Nanobody design against a DUF5615 domain-containing protein

The target is a DUF5615 domain-containing protein from a Candidatus Woesearchaeota archaeon.

Target sequence: MDTQVFFLLEYNLQPLQMLLRGFRCSCFLPTDQEIGLSNDAEDPDIIARVSQQKIDLGIDRIIITRDKSFTTHLGNNKIKVIILNDKTKKHLFYNMRMKSLAKEIVATAQNMLQKSQGEQAIALLNALNSINN

Starting nanobody, numbered sequentially along the chain: QVQLQESGGGLVQAGGSLRLSCAASGYTVSTNPTGWYRQAPGKEREFVAAIRADGSTRYADSVKGRFTISRDNAKNTVYLQMNSLKPEDTAVYYCAAVDLRRGGRFYWGQGTQVTVSS

Structure prediction before any mutation:
Amino acid sequence: MDTQVFFLLEYNLQPLQMLLRGFRCSCFLPTDQEIGLSNDAEDPDIIARVSQQKIDLGIDRIIITRDKSFTTHLGNNKIKVIILNDKTKKHLFYNMRMKSLAKEIVATAQNMLQKSQGEQAIALLNALNSINN
Amino acid sequence: QVQLQESGGGLVQAGGSLRLSCAASGYTVSTNPTGWYRQAPGKEREFVAAIRADGSTRYADSVKGRFTISRDNAKNTVYLQMNSLKPEDTAVYYCAAVDLRRGGRFYWGQGTQVTVSS
């Protein structure tokens, strides 16, 4: 049975939300009602909320971020993270083939869920590869 | 369309008991997580108890041993049995349904007031 993929997007990745939903994935921002964080929430607050929903409800969300330093806050949390490596930083959403990136994110997430069931996992995804397609 | 109807709240003296019910339609309690949250005036909504999709249960530390969550799959209803009630349990209690087939979207009932007097 293919597991429904549940994402939490770092706030500045909002443009990916609808694309990931197009691949039948759940996809929320920290400020969405289902997550319930303020728009000034910090990385530890995001990690704590995702971890608490996993503990309380059994929902294993994968966090998507552009910030490699996000992982310094993980500690022993059993949280899954996909880090988008975007060397152009401010141009991710302007010059990217966003559908191709979303497809790669979904494939990476499905692999993480299969191979790292219930455990911490970190993947680095090179977003620049989508530009040349 | 998911609809949740809570019932069973009321006024009770400390040490007493209440049973809350959450009747669901458009949503299947046997295959999705269902939980109870509560909100006291001036406070954030907080987790109380959940029954997960696999049937396992989870309780907030403040209610362990006093509250029991259960479900009746034939009636599509989730219950919260609340024993040894304390004034600190006073809050509006909300049933929360998480529809895994709709991306983990949360649906909330209207809430039922529980008031525990000294």

All structures here are models, and every effect on binding is computed from them rather than measured.

Step 1. Three replacements enter the starting nanobody together: proline 33 to isoleucine in CDR1, and leucine 100 to phenylalanine and phenylalanine 106 to alanine in CDR3. The variant is predicted to bind more weakly. In the starting design, Pro33 rests on target Leu57, Leu100 on target Phe6, and Phe106 on target Glu34 and Leu57. All of these nonpolar side chains change shape at once, and the variant has no reliable pose that could single out a cause. The starting design remains the baseline.

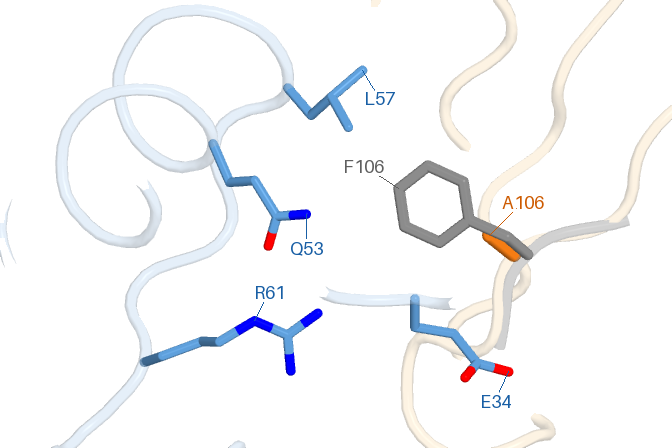
Phenylalanine 106 to alanine, overlaid on the baseline pose near target Glu34 and Leu57, with the old side chain gray, the new one orange and target residues blue. Dashes in these pictures mark polar contacts in a single prediction; a bond that most other predictions lack is treated as absent in the text.

Step 2. Changing phenylalanine 106 to arginine in CDR3 gives a nanobody predicted to bind more tightly. The ring's packing against target Glu34 and Leu57 disappears, and the arginine only grazes target Gln33 and Gln53. The gains lie elsewhere in the loop: binder Val98 now meets target Leu57, Leu100 meets target Ile59, and the backbone of Gly103 trades its hydrogen bond with target Ser26 for one with Arg61. The benefit may therefore come from a reseating of CDR3, since the arginine's own contacts explain little. This variant becomes the baseline.

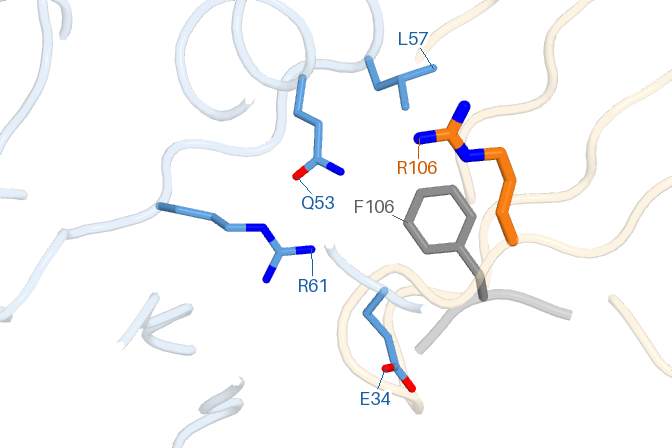
Phenylalanine 106 to arginine, with target Glu34, Gln53, Leu57 and Arg61.

Step 3. In CDR2, the replacement is arginine 58 to proline, and the nanobody is predicted to bind much more weakly. Arg58 lies against target Ile55 and Asp56 and forms a salt bridge with the aspartate. Proline has neither the reach nor the charge for this role, and its ring also constrains the backbone, which may be why no convincing complex emerges. The baseline keeps its arginine.

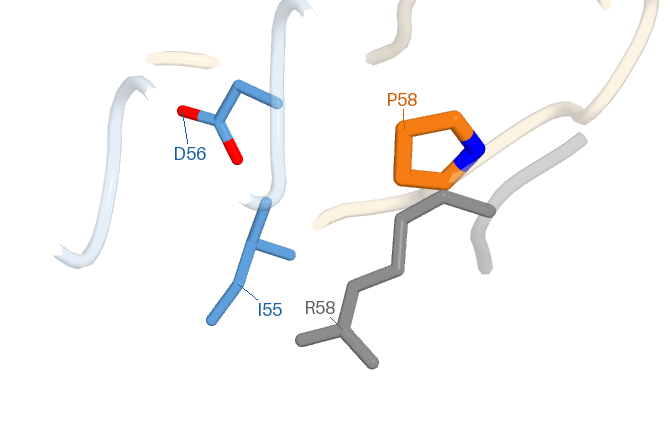
Arginine 58 to proline, beside target Ile55 and Asp56.

Step 4. With proline 33 to glutamine in CDR1, the design is predicted to bind far more weakly. The compact proline ring sits against target Leu57. Glutamine is longer and more flexible, and its polar amide would find little to pair with on a leucine side chain. That mismatch is an inference, as the variant cannot be placed with confidence. Pro33 stays.

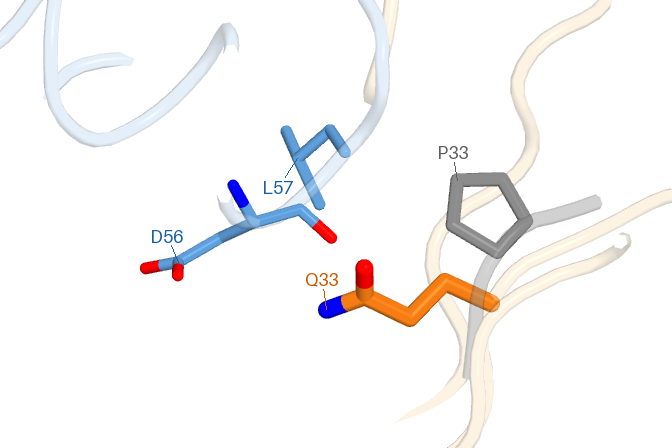
Proline 33 to glutamine, beside target Asp56 and Leu57.

Step 5. Valine 98 to leucine, at the base of CDR3, yields a variant predicted to bind much more weakly. Val98 also packs against target Leu57. Leucine preserves the hydrophobic character but adds a carbon and moves the branch point outward. No dependable pose is found, suggesting that shape matters here as well as hydrophobicity. The baseline is unchanged.

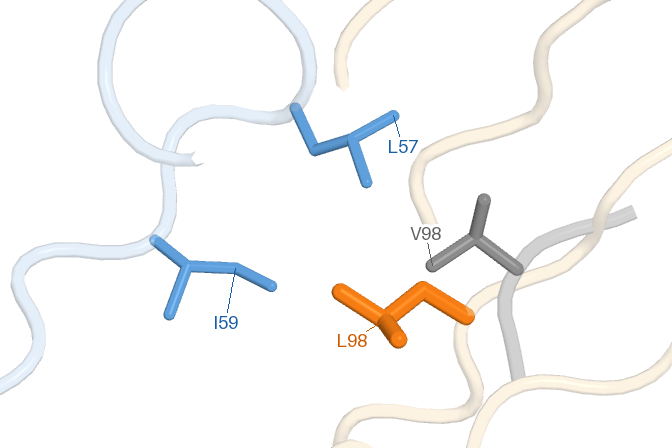
Valine 98 to leucine, with target Leu57 and Ile59.

Step 6. When CDR3 carries leucine 100 to serine, it leaves the nanobody predicted to bind far more weakly. Leu100 covers target Phe6 and Ile59, a hydrophobic pair. Serine would withdraw most of that nonpolar surface and put a hydroxyl in its place, a plausible reason why the model loses a well-defined binding mode. The replacement is dropped.

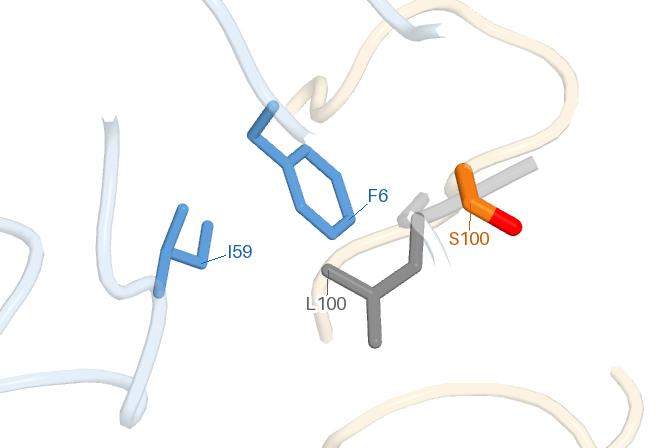
Leucine 100 to serine, facing target Phe6 and Ile59.

Step 7. Alanine 50 to threonine and arginine 58 to lysine in CDR2 accompany glycine 104 to arginine in CDR3. Together they give a design predicted to bind much more weakly. In the baseline, Ala50 lightly touches target Asp56 and Leu57, Arg58 pairs with Asp56, and Gly104 skirts target Glu34, Ile59 and Arg61. Lysine keeps the charge but lacks arginine's flat, forked hydrogen-bonding group, while the other replacements add bulk close to the target, including a positive charge near Arg61. Any of these could account for the uncertain docking, and none is kept.

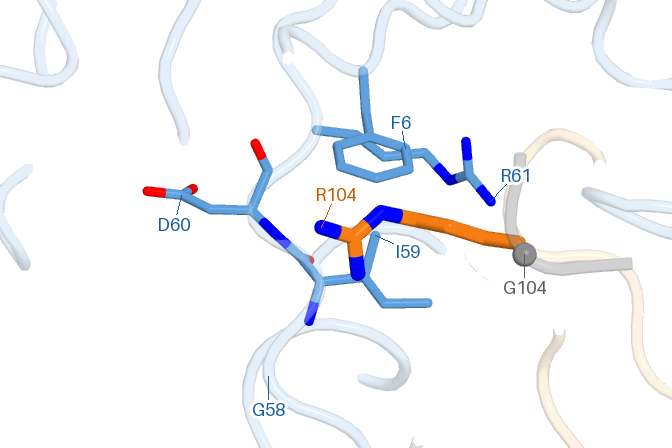
Glycine 104 to arginine, overlaid on the baseline pose near target Phe6, Ile59 and Arg61.

Step 8. CDR3 next takes valine 98 to aspartate, and the variant is predicted to bind far more weakly. Aspartate is close to valine in size, but it would bring a charge against target Leu57, where shedding its water is costly. The modelling produces no trustworthy complex. Read with step 5, this suggests that the position needs a side chain both compact and nonpolar. Val98 is retained.

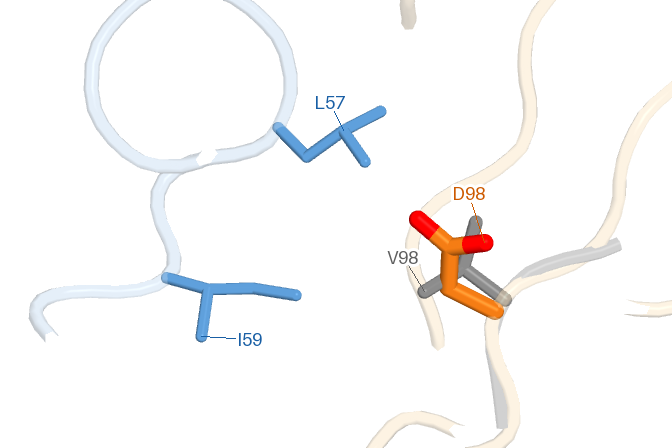
Valine 98 to aspartate, overlaid on the baseline pose beside target Leu57 and Ile59.

Step 9. This step combines proline 33 to threonine in CDR1 with arginine 101 to threonine and glycine 103 to threonine in CDR3. The result is predicted to bind more tightly. Thr33 keeps proline's packing on target Leu57 and adds a hydrogen bond to that residue's backbone, a dual role suited to a short side chain with a methyl and a hydroxyl. Thr101 brushes target Gln4, whereas Arg101 has no steady partner. At position 103, the backbone hydrogen bond moves from target Arg61 back to Ser26.

The neighboring residues adjust as well. The backbones of binder Arg102 and Gly104 bond to target Gln4 and Arg61 respectively, Arg105 leaves target Gln33 for Phe28, and Arg52 loses its packing on target Leu57. Binder Arg106 now packs on target Glu34 and Leu57 and holds Glu34 through a salt bridge and backbone hydrogen bonding. The gain cannot be assigned to any one replacement, and all three pass into the new baseline.

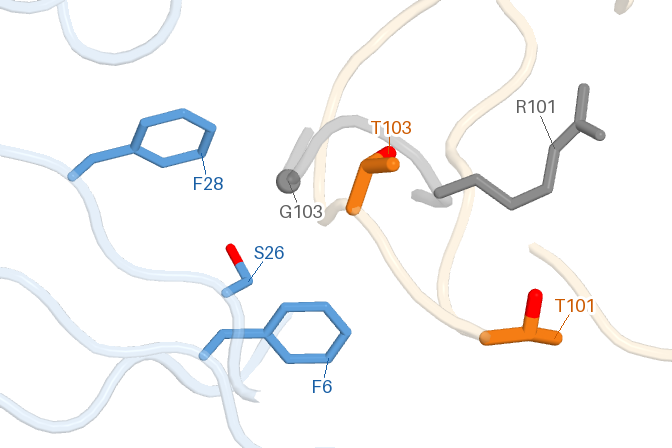
Glycine 103 to threonine and arginine 101 to threonine, with target Phe6, Ser26 and Phe28.

Step 10. Within CDR3, leucine 100 to proline, threonine 103 to glycine and arginine 106 to phenylalanine are made together. This nanobody is predicted to bind much more weakly. In the baseline, Leu100 contacts target Ile59, the Thr103 backbone bonds to target Ser26, and Arg106 engages target Glu34. Phenylalanine cannot form the salt bridge, and proline and glycine both alter the shapes the loop can adopt. Without a credible pose these effects cannot be separated. The baseline stands.

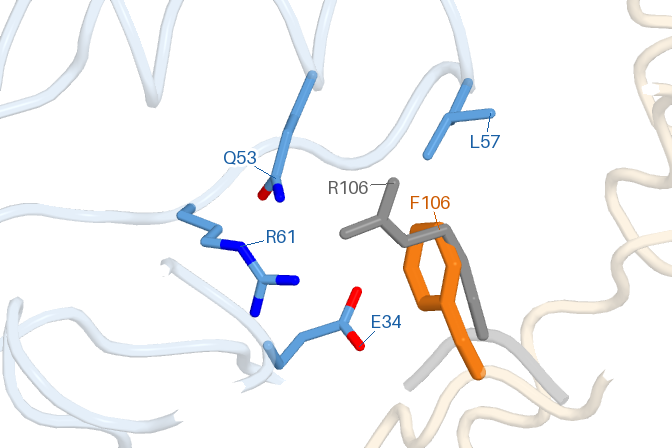
Arginine 106 to phenylalanine, overlaid on the baseline pose near target Glu34, Gln53, Leu57 and Arg61.

Step 11. Another CDR3 set comprises threonine 103 to valine, arginine 105 to glycine and arginine 106 to leucine. It makes a variant predicted to bind far more weakly, with no settled position on the target. Valine could in principle keep the backbone bond to target Ser26. Glycine, however, removes the side chain lying on target Phe28, and leucine removes the charge paired with target Glu34. The loss of Arg106 is shared with step 10, though neither step isolates it. The set is discarded.

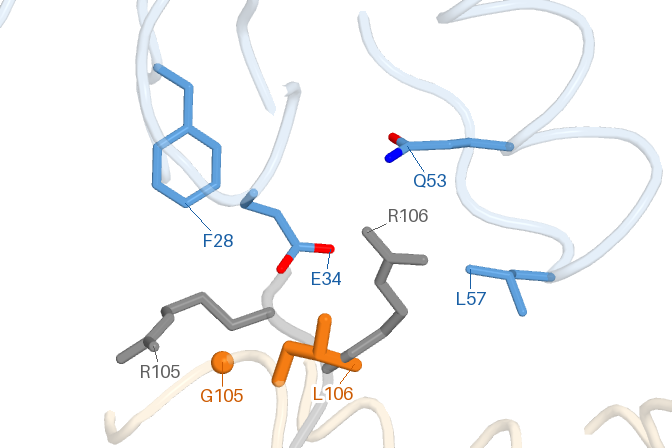
Arginine 106 to leucine and arginine 105 to glycine, overlaid on the baseline pose with target Phe28, Glu34 and Leu57.

Step 12. Arginine 58 to tyrosine in CDR2 joins aspartate 99 to alanine and glycine 104 to alanine in CDR3. The combined design is predicted to bind much more weakly. Tyrosine gives up the salt bridge to target Asp56. Asp99 has only a glancing contact with target Phe6, but Gly104 bonds through its backbone to target Arg61, and even a methyl group might disturb that close approach. The model offers no firm arrangement to distinguish these possibilities, and the baseline is kept.

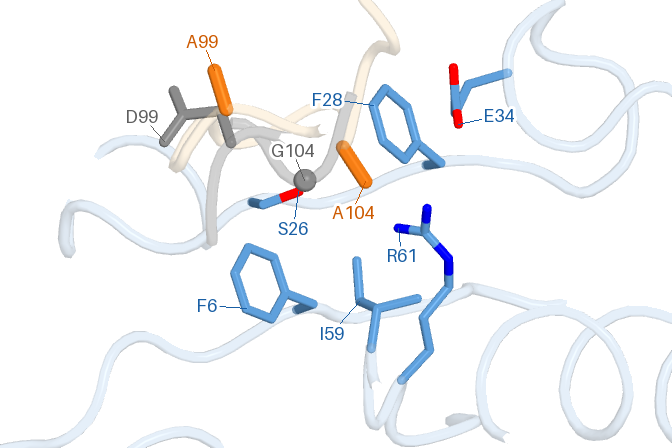
Glycine 104 to alanine and aspartate 99 to alanine, overlaid on the baseline pose near target Phe6, Ser26, Phe28 and Arg61.

Step 13. Arginine 58 to proline is tried in CDR2 of the present baseline, and the variant is predicted to bind more weakly. Here a pose survives. Pro58 still packs on target Asp56, but the salt bridge and the contact with target Ile55 are gone. Farther away, binder Gly104 loses its bond to target Arg61, and Arg106 loses its packing and salt bridge with target Glu34. Arg58 thus seems to help seat the whole interface, and it remains in place.

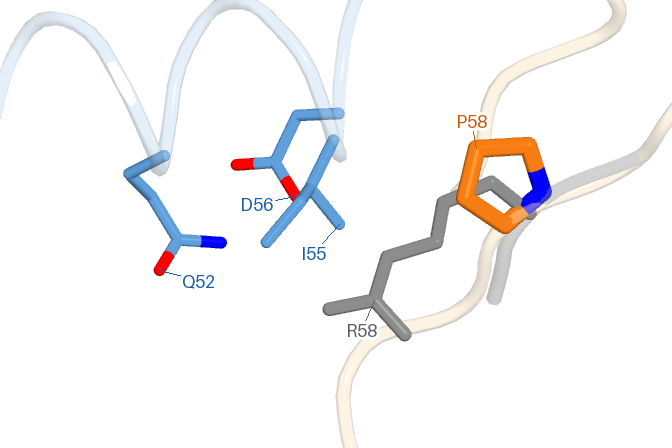
Arginine 58 to proline, with target Gln52, Ile55 and Asp56.

Step 14. With leucine 100 to phenylalanine alone in CDR3, the nanobody is predicted to bind far more weakly. Leu100 fits against target Ile59. Phenylalanine is also hydrophobic, but its broad, rigid ring may need more room than the site allows, and no reliable complex is obtained. The same replacement could have contributed to the result of step 1. It is not adopted.

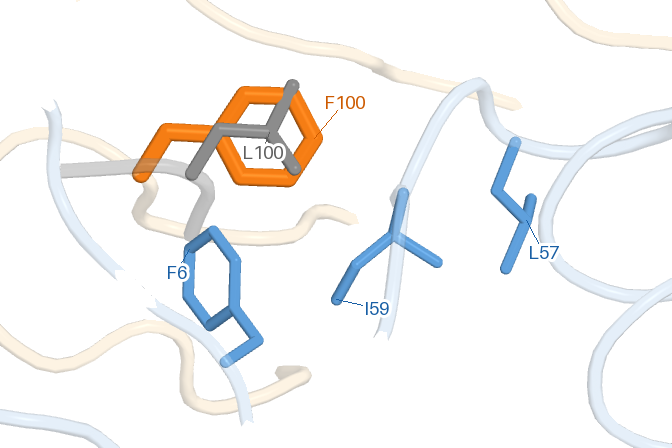
Leucine 100 to phenylalanine, overlaid on the baseline pose among target Phe6, Leu57 and Ile59.

Step 15. At the same CDR3 position, leucine 100 to valine produces a design predicted to bind more tightly. Valine maintains the packing on target Ile59 with a shorter side chain. Binder Arg106 gains hydrogen bonds involving its own backbone and that of target Gln33, and framework Trp108 also bonds to Gln33. In exchange, the Gly104 bond to target Arg61, the Arg105 packing on target Phe28 and the Arg106 salt bridge to target Glu34 are lost. A compact nonpolar residue probably lets the loop settle differently while still covering Ile59, as serine could not. This variant becomes the baseline.

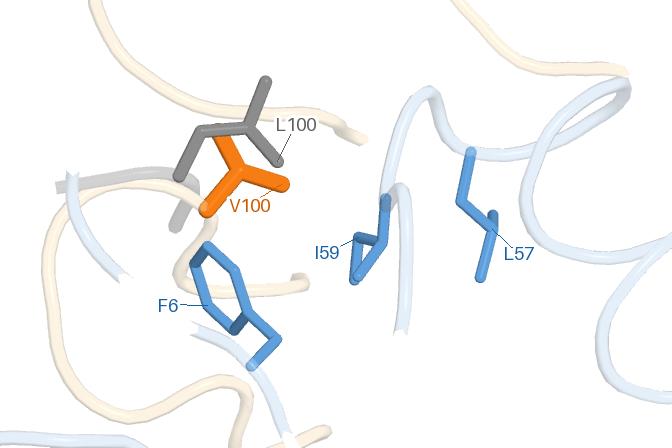
Leucine 100 to valine, among target Phe6, Leu57 and Ile59.

Step 16. After alanine 53 to serine in CDR2, the nanobody is predicted to bind about as tightly as before. Neither side chain makes a lasting contact with the target, so the added hydroxyl apparently has nothing to gain or disrupt. The baseline keeps Ala53.

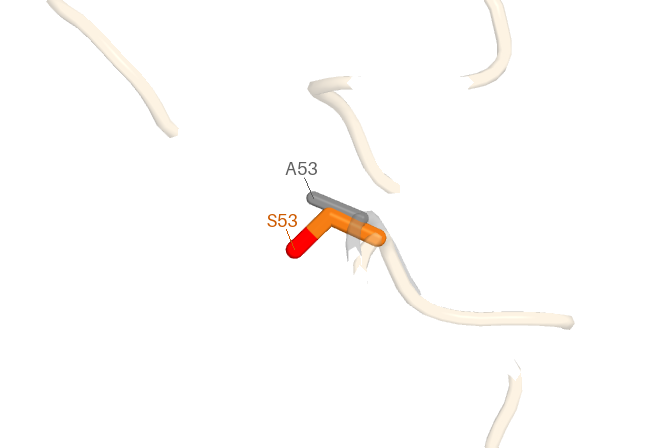
Alanine 53 to serine, with no target residue close enough to be drawn.

Step 17. Glycine 104 to aspartate in CDR3 gives a variant predicted to bind much more weakly. Gly104 passes close to target Phe6, Ser26, Phe28, Glu34 and Arg61, touching each only lightly. Aspartate might pair with Arg61, but it would also bring a charge near the aromatic rings and Glu34, and the variant finds no convincing pose. Lack of room, or a backbone shape that needs glycine, would fit this result and those of steps 7 and 12. Gly104 stays.

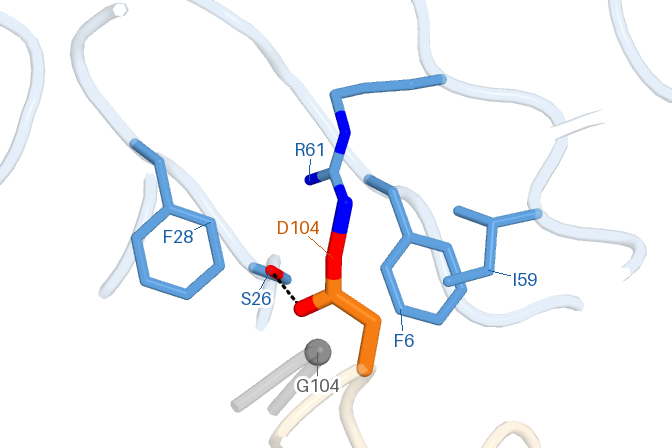
Glycine 104 to aspartate, surrounded by target Phe6, Ser26, Phe28, Ile59 and Arg61.

Step 18. In CDR1, threonine 33 to tyrosine leaves the nanobody predicted to bind far more weakly. Thr33 both packs on target Leu57 and bonds to its backbone. Tyrosine carries its hydroxyl much farther out, on a bulky ring, and is unlikely to reproduce either contact. The model cannot place this variant securely, and the baseline is unchanged.

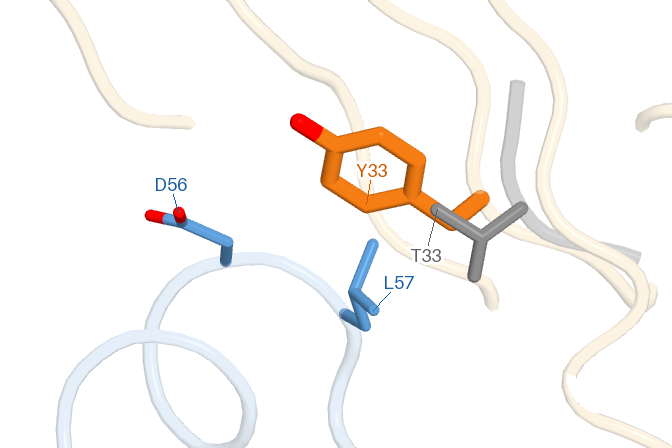
Threonine 33 to tyrosine, beside target Asp56 and Leu57.

The best design overall is that of step 15, which differs from the start by Thr33, Val100, Thr101, Thr103 and Arg106. It is predicted to bind much more tightly than the starting nanobody, although its modelled interface carries only moderate confidence.

Final sequence: QVQLQESGGGLVQAGGSLRLSCAASGYTVSTNTTGWYRQAPGKEREFVAAIRADGSTRYADSVKGRFTISRDNAKNTVYLQMNSLKPEDTAVYYCAAVDVTRTGRRYWGQGTQVTVSS

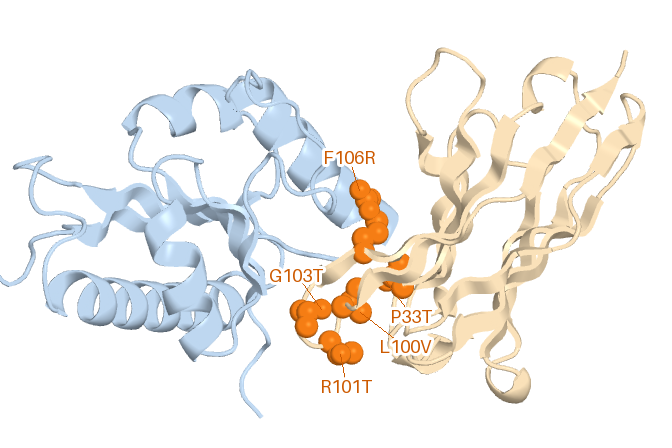
The whole final complex, with the target pale blue, the binder pale orange and the side chains that differ from the start as orange spheres.

The predictions favor a binder that grips the target's stretch from Ile55 to Ile59 with closely fitted side chains. Target Asp56 takes a salt bridge from binder Arg58 and packing from framework Phe47, while binder Arg52 bonds to the backbone of target Ile55. Target Leu57 and Ile59 suit compact residues: valine at binder positions 98 and 100, and a short side chain at 33, where threonine can also bond to the target backbone.

The rest of the modelled interface relies largely on backbone hydrogen bonds, from binder Arg102 to target Gln4, Thr103 to target Ser26, and Arg106 to target Gln33 and Glu34, with binder Trp108 also bonding to Gln33. Arginine is preferred to phenylalanine at 106, even without a salt bridge, and glycine is favored at 104. Binder Arg105 lies near the like charge of target Arg21, a possible liability that no step tests alone. The predictions argue against removing Arg58, against long or bulky side chains at 33, against bulkier or polar ones at 98 and 100, and against adding a side chain at 104.